Variants of an antibody Fv against a Micromonospora protein

The target is a predicted transcriptional regulator from Micromonospora.

Target sequence: MPRHVLLAWRIAARTLAGTKGAHVAELGRLEAAVMDVLWQADQPLLVRDVLDGLATDRALAYTTVLTVLDNLHRKGWAAREKDGKAYRYRPAGTREEITARTLRQVLETSTDPDLVLLHFARSASKRELHILKQVLHEREPGE

Starting Fv, numbered sequentially along each chain: VH: EVTLKESGPALVKPTQTLTLTCTFSGFSLNDKFWSLGWIRQPPGKALEWLANIDWSDKKYYNPSLKNRLTISKDTSKNQVVLTMTNMDPVDTATYYCARVKQDTFVVWGQGTMVTVSS VL: DIQMTQSPSSLSASVGDRVTITCLASEDILNFLAWYQQKPGKAPKLLIYAASSLQSGVPSRFSGSGSGTDYTLTISSLQPEDFATYYCQQANKSPLTFGGGTKVEIK

Predicted starting complex, target first:
Amino acid sequence: MPRHVLLAWRIAARTLAGTKGAHVAELGRLEAAVMDVLWQADQPLLVRDVLDGLATDRALAYTTVLTVLDNLHRKGWAAREKDGKAYRYRPAGTREEITARTLRQVLETSTDPDLVLLHFARSASKRELHILKQVLHEREPGE
Amino acid sequence: EVTLKESGPALVKPTQTLTLTCTFSGFSLNDKFWSLGWIRQPPGKALEWLANIDWSDKKYYNPSLKNRLTISKDTSKNQVVLTMTNMDPVDTATYYCARVKQDTFVVWGQGTMVTVSS
Amino acid sequence: DIQMTQSPSSLSASVGDRVTITCLASEDILNFLAWYQQKPGKAPKLLIYAASSLQSGVPSRFSGSGSGTDYTLTISSLQPEDFATYYCQQANKSPLTFGGGTKVEIK
């Protein structure tokens, strides 16, 4: 297989993955508000509880909030468990943990994850580099 | 900062009802989305979950003890109360109140030892 | 009910040792797993929640890992204040259940 054909394929796949990655990395406004209710709550919530906890200036339908919660579950942002005939929803992790999974997913859909990491590292702030240096040090034996 | 403290009798006779009160600071029972729970630990043994209550007055009980346990809240006194009927010597334990977050016990009271003997 | 099997039940270690404690759930608990430390005469203290998240104020030598049914608490360099009993707890499904505990002793 010619090398320039493989390169052209990798460039095209990278462009598509980058576009999808940007959309996958963001929550819609209502999805973000629902997640904030879930992170604030001490217990897993019914759809009704989430609806009652939303701070909005318009009435939302129960089915709208249900659909959002089911979407968040499919996206890996929320977990659910049965409570009788209904589900209770909870965060699948901290905002930081879920965000890190989303970043990893963006890398996994890239045709050249090494190049993506290189671009990220070249643009990293001093604070970001400090964090990475600390993690690398922690992974070394005897350090 | 959330703090909790258990209070109740140190000694209970078999068949009597135990009443434990959790007092706390750092939030109000009038707030939304809080949850509190009770856990016990017999001397030298593992922890056992008893009951949780949340802001909406939804109550969760260990099914092995459900017929003996009642959890309630008193918002005017900022207190949560656990009652346990028909006490037996096997119920001798330290009883803890705790702040619950996503079914994890994030802040614990110091515990109160309850001995059940005749 | 989800049974939590913790191993070992006790271990002896020296200051500076790497200590690993395991917790096995009878079914998938979806990373809803907590670790607690308890010293004699004291209430338990939360160390780790959601399998791997460090509770505020807990030293970074404590870490949690695992998924599905198999979970691990690691203390990277044991300190004198870490001699205690450690419990895992599943937070996936009611009733909430604890492991039997692991006592970490000197030597």

All structures and binding effects described here are computed, and none has been measured.

The first candidate combines H:F33G, H:K58E and H:D103L (H: and L: mark the heavy and light chains, and target residues have no prefix). H:F33 rests on V37, Q40, A41 and G53, H:K58 forms a salt bridge with D83, and H:D103 pairs with R90 and hydrogen-bonds to Q43. The candidate is predicted to underperform its parent, the starting design, and cannot be placed reliably on the target. Losing the ring or putting an acid beside D83 could each be costly.

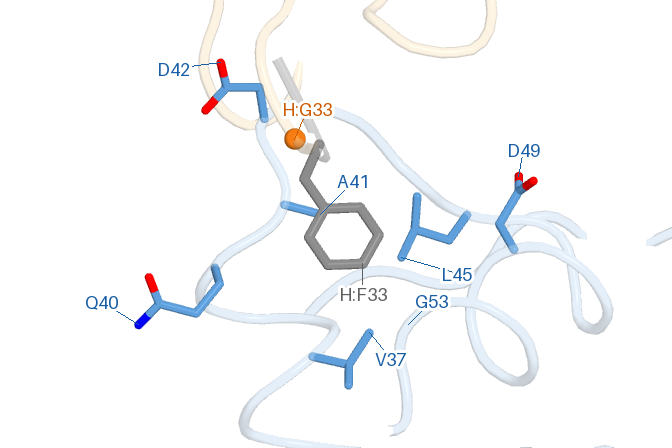
H:F33G near V37, Q40, A41 and G53, with the old side chain gray, the new residue orange and the target blue. Each close-up shows one of several predicted models, with close polar atoms joined by dashes; the discussion ignores those that don't recur across predictions.

Again from the start come H:F33L, H:S35D and H:N52F. Besides its ring contacts, H:F33 has a backbone hydrogen bond with D42, while H:S35 bonds to D42 and Q43, and H:N52 grazes Q43. The predicted effect is a reduction in binding. No dependable pose emerges, though a new carboxylate beside D42 is one plausible liability.

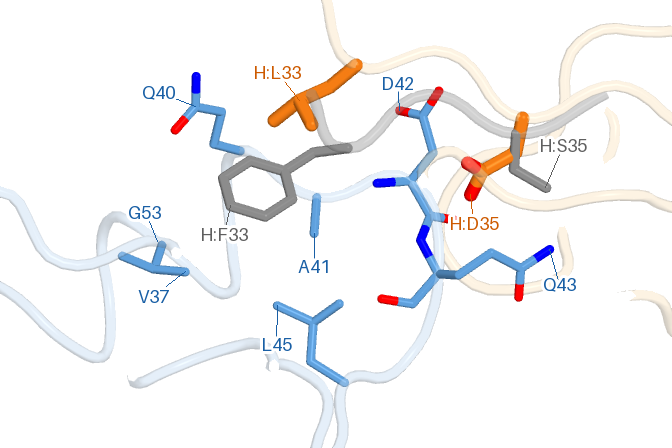
H:F33L and H:S35D laid onto the parent's pose, near V37, A41, D42 and Q43.

H:K32R and H:D103L alter a lysine that skims D52 and the aspartate that engages Q43 and R90 close to E81. The modelled interaction is greatly strengthened, and this candidate becomes the parent. H:R32 lies against D52 and bonds to its backbone, H:L103 covers P44, and H:Q102 gains a backbone hydrogen bond to R90. Trading an acid near E81 for nonpolar contact with proline probably helps, although the two replacements share the credit.

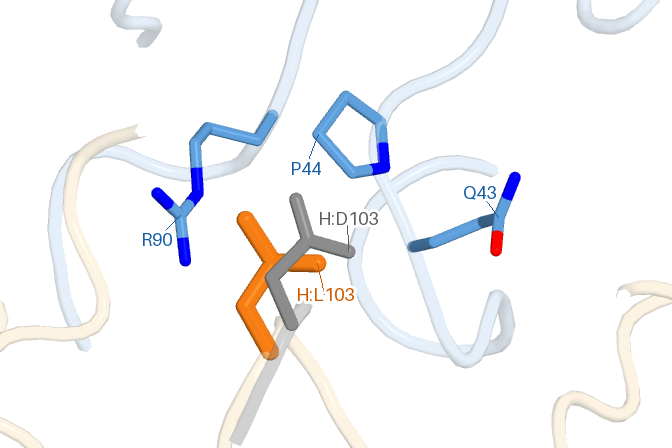
H:D103L with Q43, P44 and R90.

The next candidate carries H:S35N, H:Q102N and L:K93T. H:S35 hydrogen-bonds to D42 and Q43, H:Q102 in CDR-H3 bonds to A41, D42 and R90, and L:K93 brushes E81. Predicted affinity decreases sharply, and the binding geometry is uncertain. Asparagine may be too short to maintain the glutamine's network.

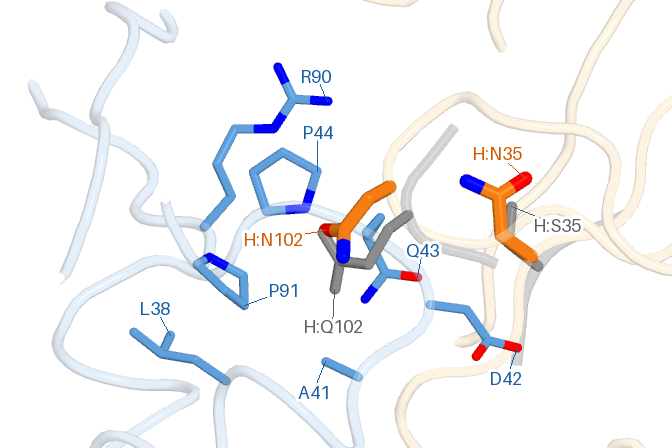
H:Q102N and H:S35N with A41, D42, Q43 and R90.

H:D54N, H:Q102H and L:A91D change that same glutamine, an aspartate bonded to Q43, and an alanine with a backbone hydrogen bond to R90. Computed binding drops steeply. Without a trustworthy pose the cause stays open, but a rigid imidazole may be a poor substitute for a flexible amide.

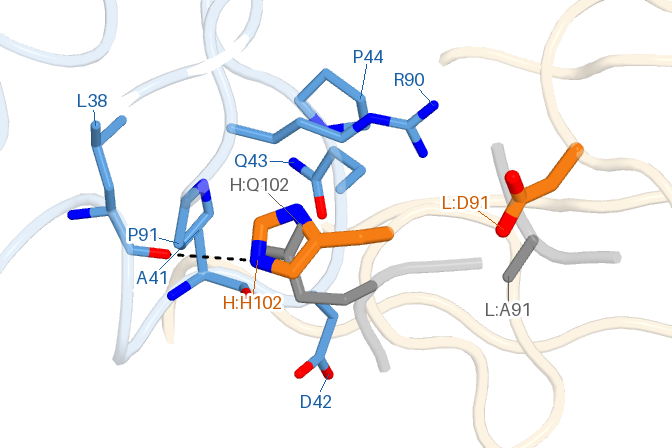
H:Q102H and L:A91D with A41, D42, Q43 and R90.

L:S94N changes a CDR-L3 serine that only just reaches E81. The expected affinity about equals that of the parent, which is retained. The asparagine finds no lasting partner, as might be expected at the rim of an interface.

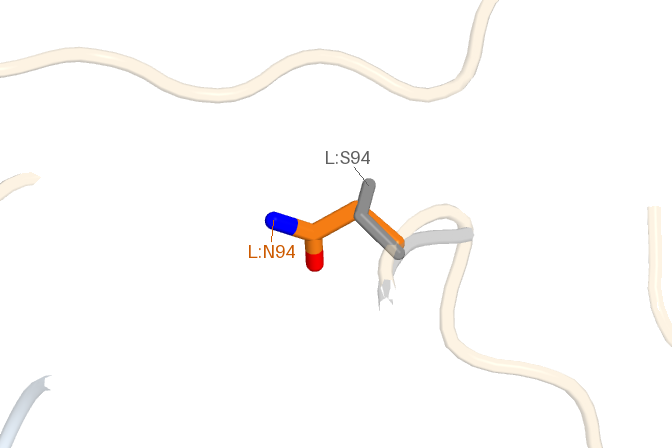
L:S94N, with no target residue near enough to draw.

H:R32K, H:S35N and L:N92K involve the arginine on D52, the serine on D42 and Q43, and a CDR-L3 asparagine with a backbone bond to R90. This candidate is predicted to outperform the parent, and all three replacements are carried forward. H:K32 lets go of D52, H:N35 leans on Q43, and L:K92 keeps the backbone bond, while H:Y60 gains hydrogen bonds to D83 and R88. The arginine's hold on D52 thus appears dispensable, and asparagine at H:35 is acceptable in this setting.

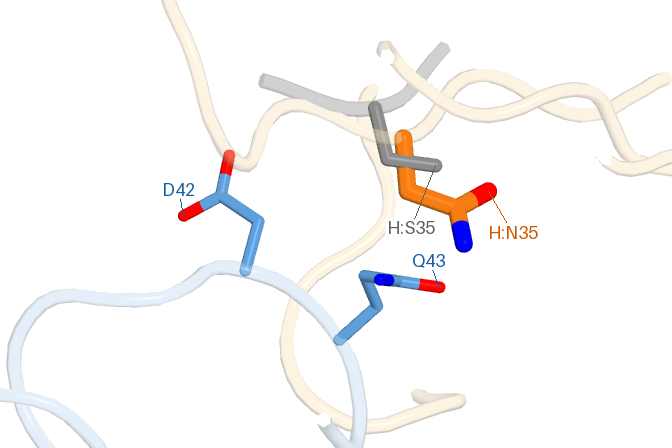
H:S35N with D42 and Q43.

H:K101N and L:A91D replace a lysine in light contact with W39, A41 and D42, and the alanine bonded to R90. The computed effect is a large reduction in binding, with no well-defined complex. Both make the binder more negative, which may suit a site containing D42 and E81 poorly.

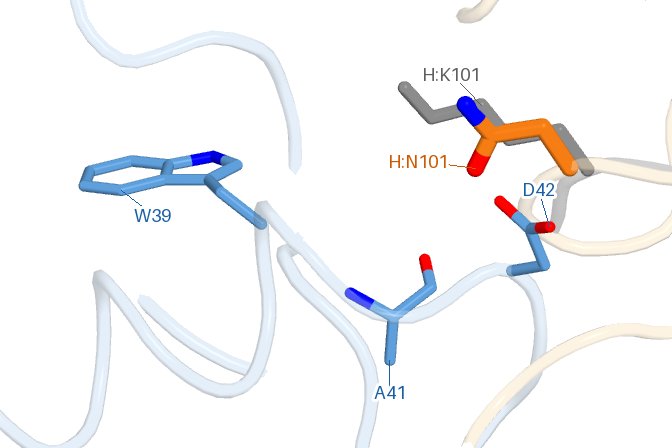
H:K101N with W39, A41 and D42.

L:K92N restores the asparagine at a position that meets R90 through a backbone hydrogen bond. The modelled interaction is undermined, so the lysine stays. The backbone bond survives, but H:Y60 loses D83. This isolates a benefit from the lysine that its direct contacts do not explain, perhaps longer-range attraction to E81.

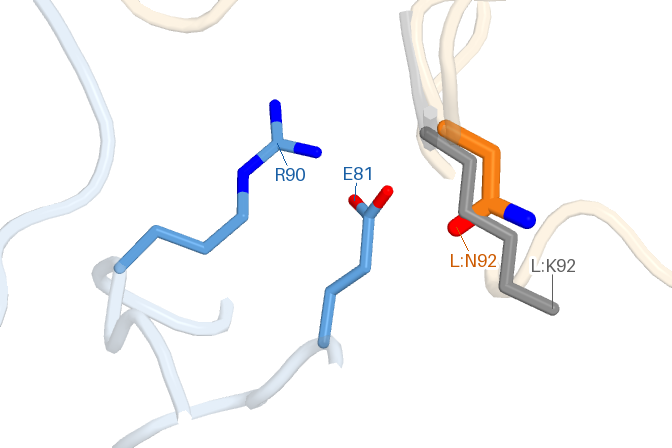
L:K92N with E81 and R90.

H:F33Y, H:Q102T and L:A91G alter the ring now seated on V37, A41 and L45, the glutamine linking A41 and D42 to R90, and the alanine beside R90. Predicted affinity decreases greatly, and no reliable arrangement is found. An added hydroxyl on a nonpolar patch, threonine's short reach or a looser backbone at glycine could each contribute.

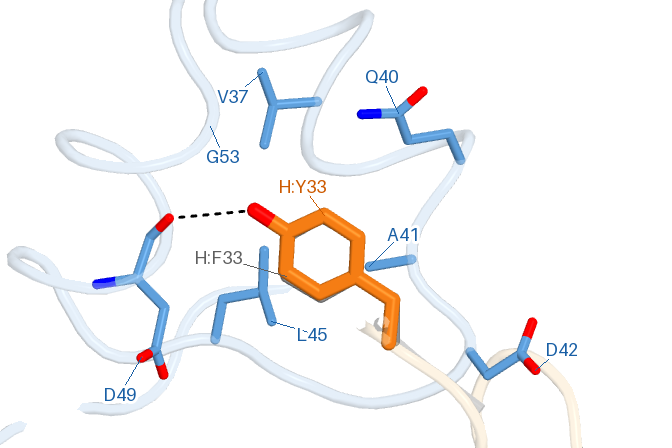
H:F33Y with V37, A41, D42 and L45.

L:F32L replaces the CDR-L1 ring that lies across A79, R90 and A92. Modelled binding drops sharply with this one change. The resulting pose is unresolved, but leucine is also hydrophobic, so the breadth and flatness of the ring probably matter, perhaps for stacking against R90.

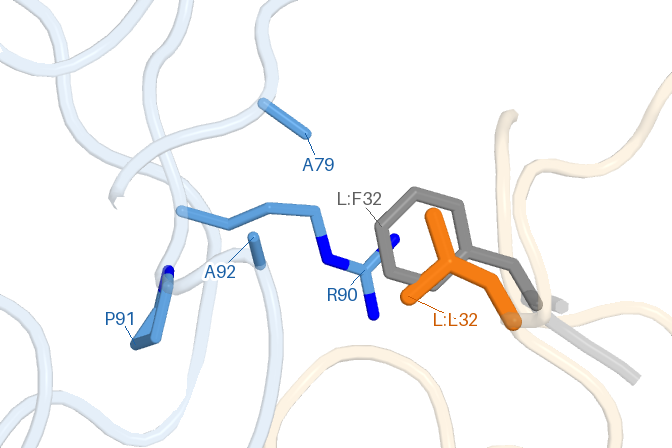
L:F32L with A79, R90, P91 and A92.

L:K93R exchanges a lysine that now lies against E81 and forms a salt bridge with it. Predicted affinity roughly matches that of the parent, which keeps its lysine. Arginine still touches E81 but without the salt bridge, suggesting that this ion pair adds little.

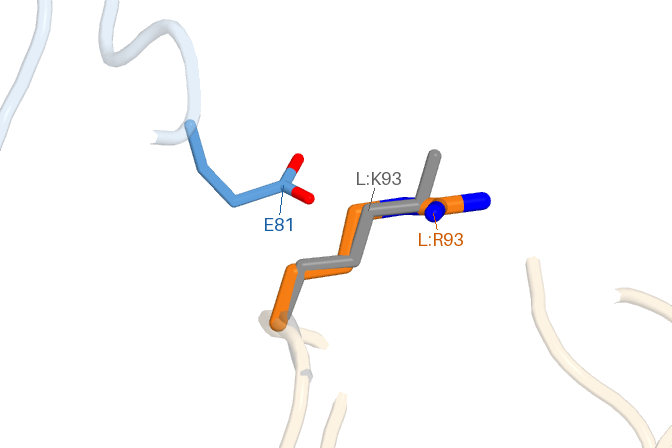
L:K93R with E81.

H:N35V changes the CDR-H1 asparagine resting on Q43. The candidate is predicted to outperform the parent and takes its place. Valine fits against both D42 and Q43, although H:D54 and H:Q102 give up some packing on Q43. A compact nonpolar side chain seems to match the shape of this target loop, whose polar groups already have other partners.

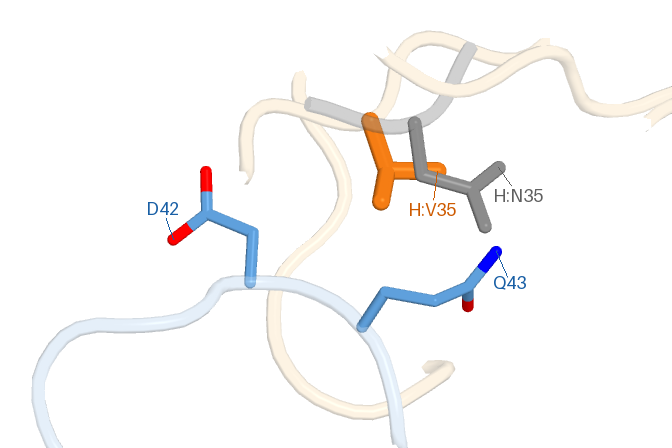
H:N35V with D42 and Q43.

H:F33K and L:A91Q replace the ring on V37, A41 and L45 and the alanine bonded to R90. The predicted effect is a large reduction in binding. L:Q91 preserves the backbone bond, but H:K33 merely grazes D42, and H:W55 comes away from L45 and D49. Offering a charged chain to the nonpolar patch looks the likelier cause, though it is not tested alone.

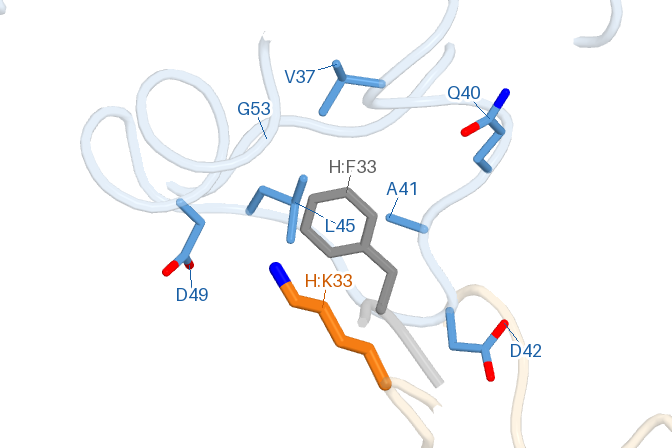
H:F33K with V37, A41, D42 and L45.

In CDR-H2, H:D54Q and H:K58R lengthen the aspartate bonded to Q43 and the lysine paired with D83. The computed interaction is severely undermined. H:Q54 makes only glancing contact with Q43 and D49, while H:R58 turns to L46 and a salt bridge with D49. The new pairing apparently cannot repay the loss of the original ones.

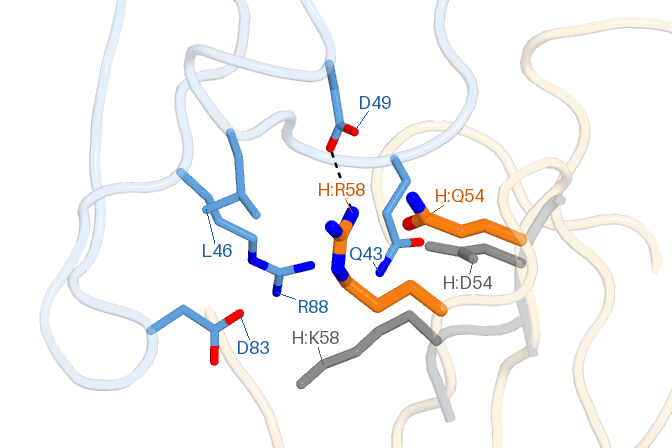
H:K58R and H:D54Q with Q43, L46, D49, D83 and R88.

H:Q102N and H:L103Y change the glutamine bonded to A41, D42, Q43 and R90 and the leucine on P44. Expected affinity decreases greatly. H:Y103 keeps P44 and adds a hydrogen bond to E81, but H:N102 retains only the backbone bonds with D42 and R90. Shortening the side chain by one methylene probably pulls its amide out of reach, although the bulkier tyrosine may also contribute.

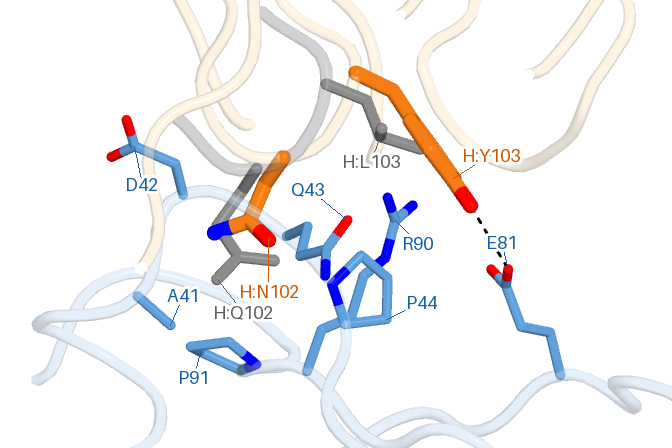
H:Q102N and H:L103Y with A41, D42, Q43, P44, E81 and R90.

H:F33L, this time alone, replaces the ring spanning V37, A41 and L45. Predicted binding drops. Leucine holds A41 and the backbone bond with D42 but misses V37 and L45, so it seems too small to cover the patch.

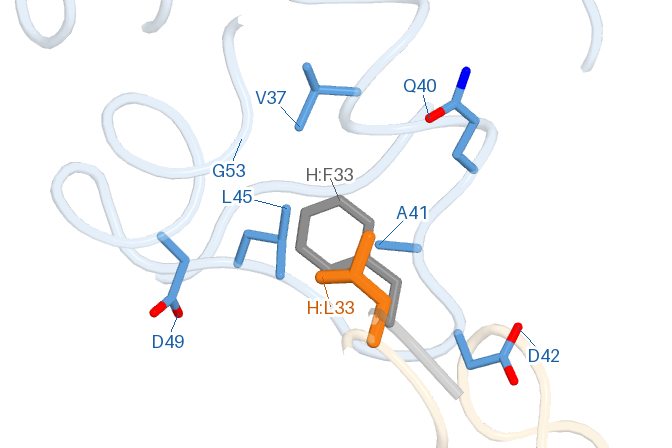
H:F33L with V37, A41, D42 and L45.

The best design overall is the candidate that introduces H:N35V. It differs from the start by H:S35V, H:D103L and L:N92K and is predicted to bind far better, with moderate confidence in its modelled interface.

Final sequence: VH: EVTLKESGPALVKPTQTLTLTCTFSGFSLNDKFWVLGWIRQPPGKALEWLANIDWSDKKYYNPSLKNRLTISKDTSKNQVVLTMTNMDPVDTATYYCARVKQLTFVVWGQGTMVTVSS VL: DIQMTQSPSSLSASVGDRVTITCLASEDILNFLAWYQQKPGKAPKLLIYAASSLQSGVPSRFSGSGSGTDYTLTISSLQPEDFATYYCQQAKKSPLTFGGGTKVEIK

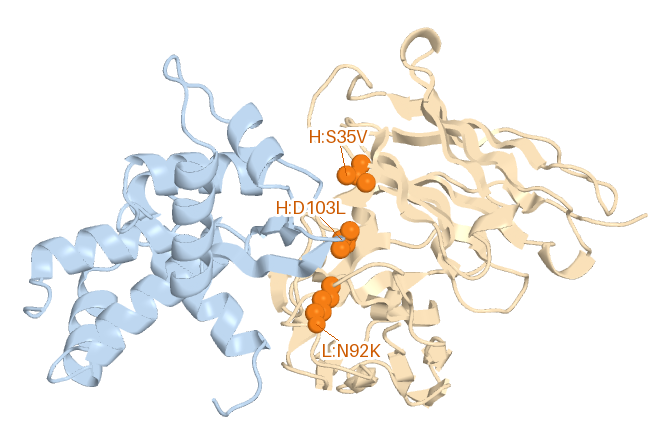
The whole final complex, with the target pale blue, the binder pale orange and the side chains that differ from the start as orange spheres.

The predictions favor a binder that grips both the target's A41 to L45 loop and the strand residue R90. They prefer phenylalanine at H:33, over V37, A41 and L45, and at L:32, against A79 and R90, with leucine falling short at either. Glutamine at H:102 ties loop and strand together, and every candidate that replaces it fares much worse, though always alongside other changes. Around this core, the favored side chains are compact and nonpolar at H:35, aliphatic at H:103 and positive at L:92. Polar support comes from H:R99 on D42, H:D54 on Q43, and H:K58 and H:Y60 on D83, while L:93 and L:94 each tolerate a conservative replacement.

The predictions argue most directly against giving up either phenylalanine. On the weaker evidence of combined replacements, they also discourage shortening H:Q102, lengthening H:D54 and H:K58, changing L:A91, and adding negative charge near D42 or D83.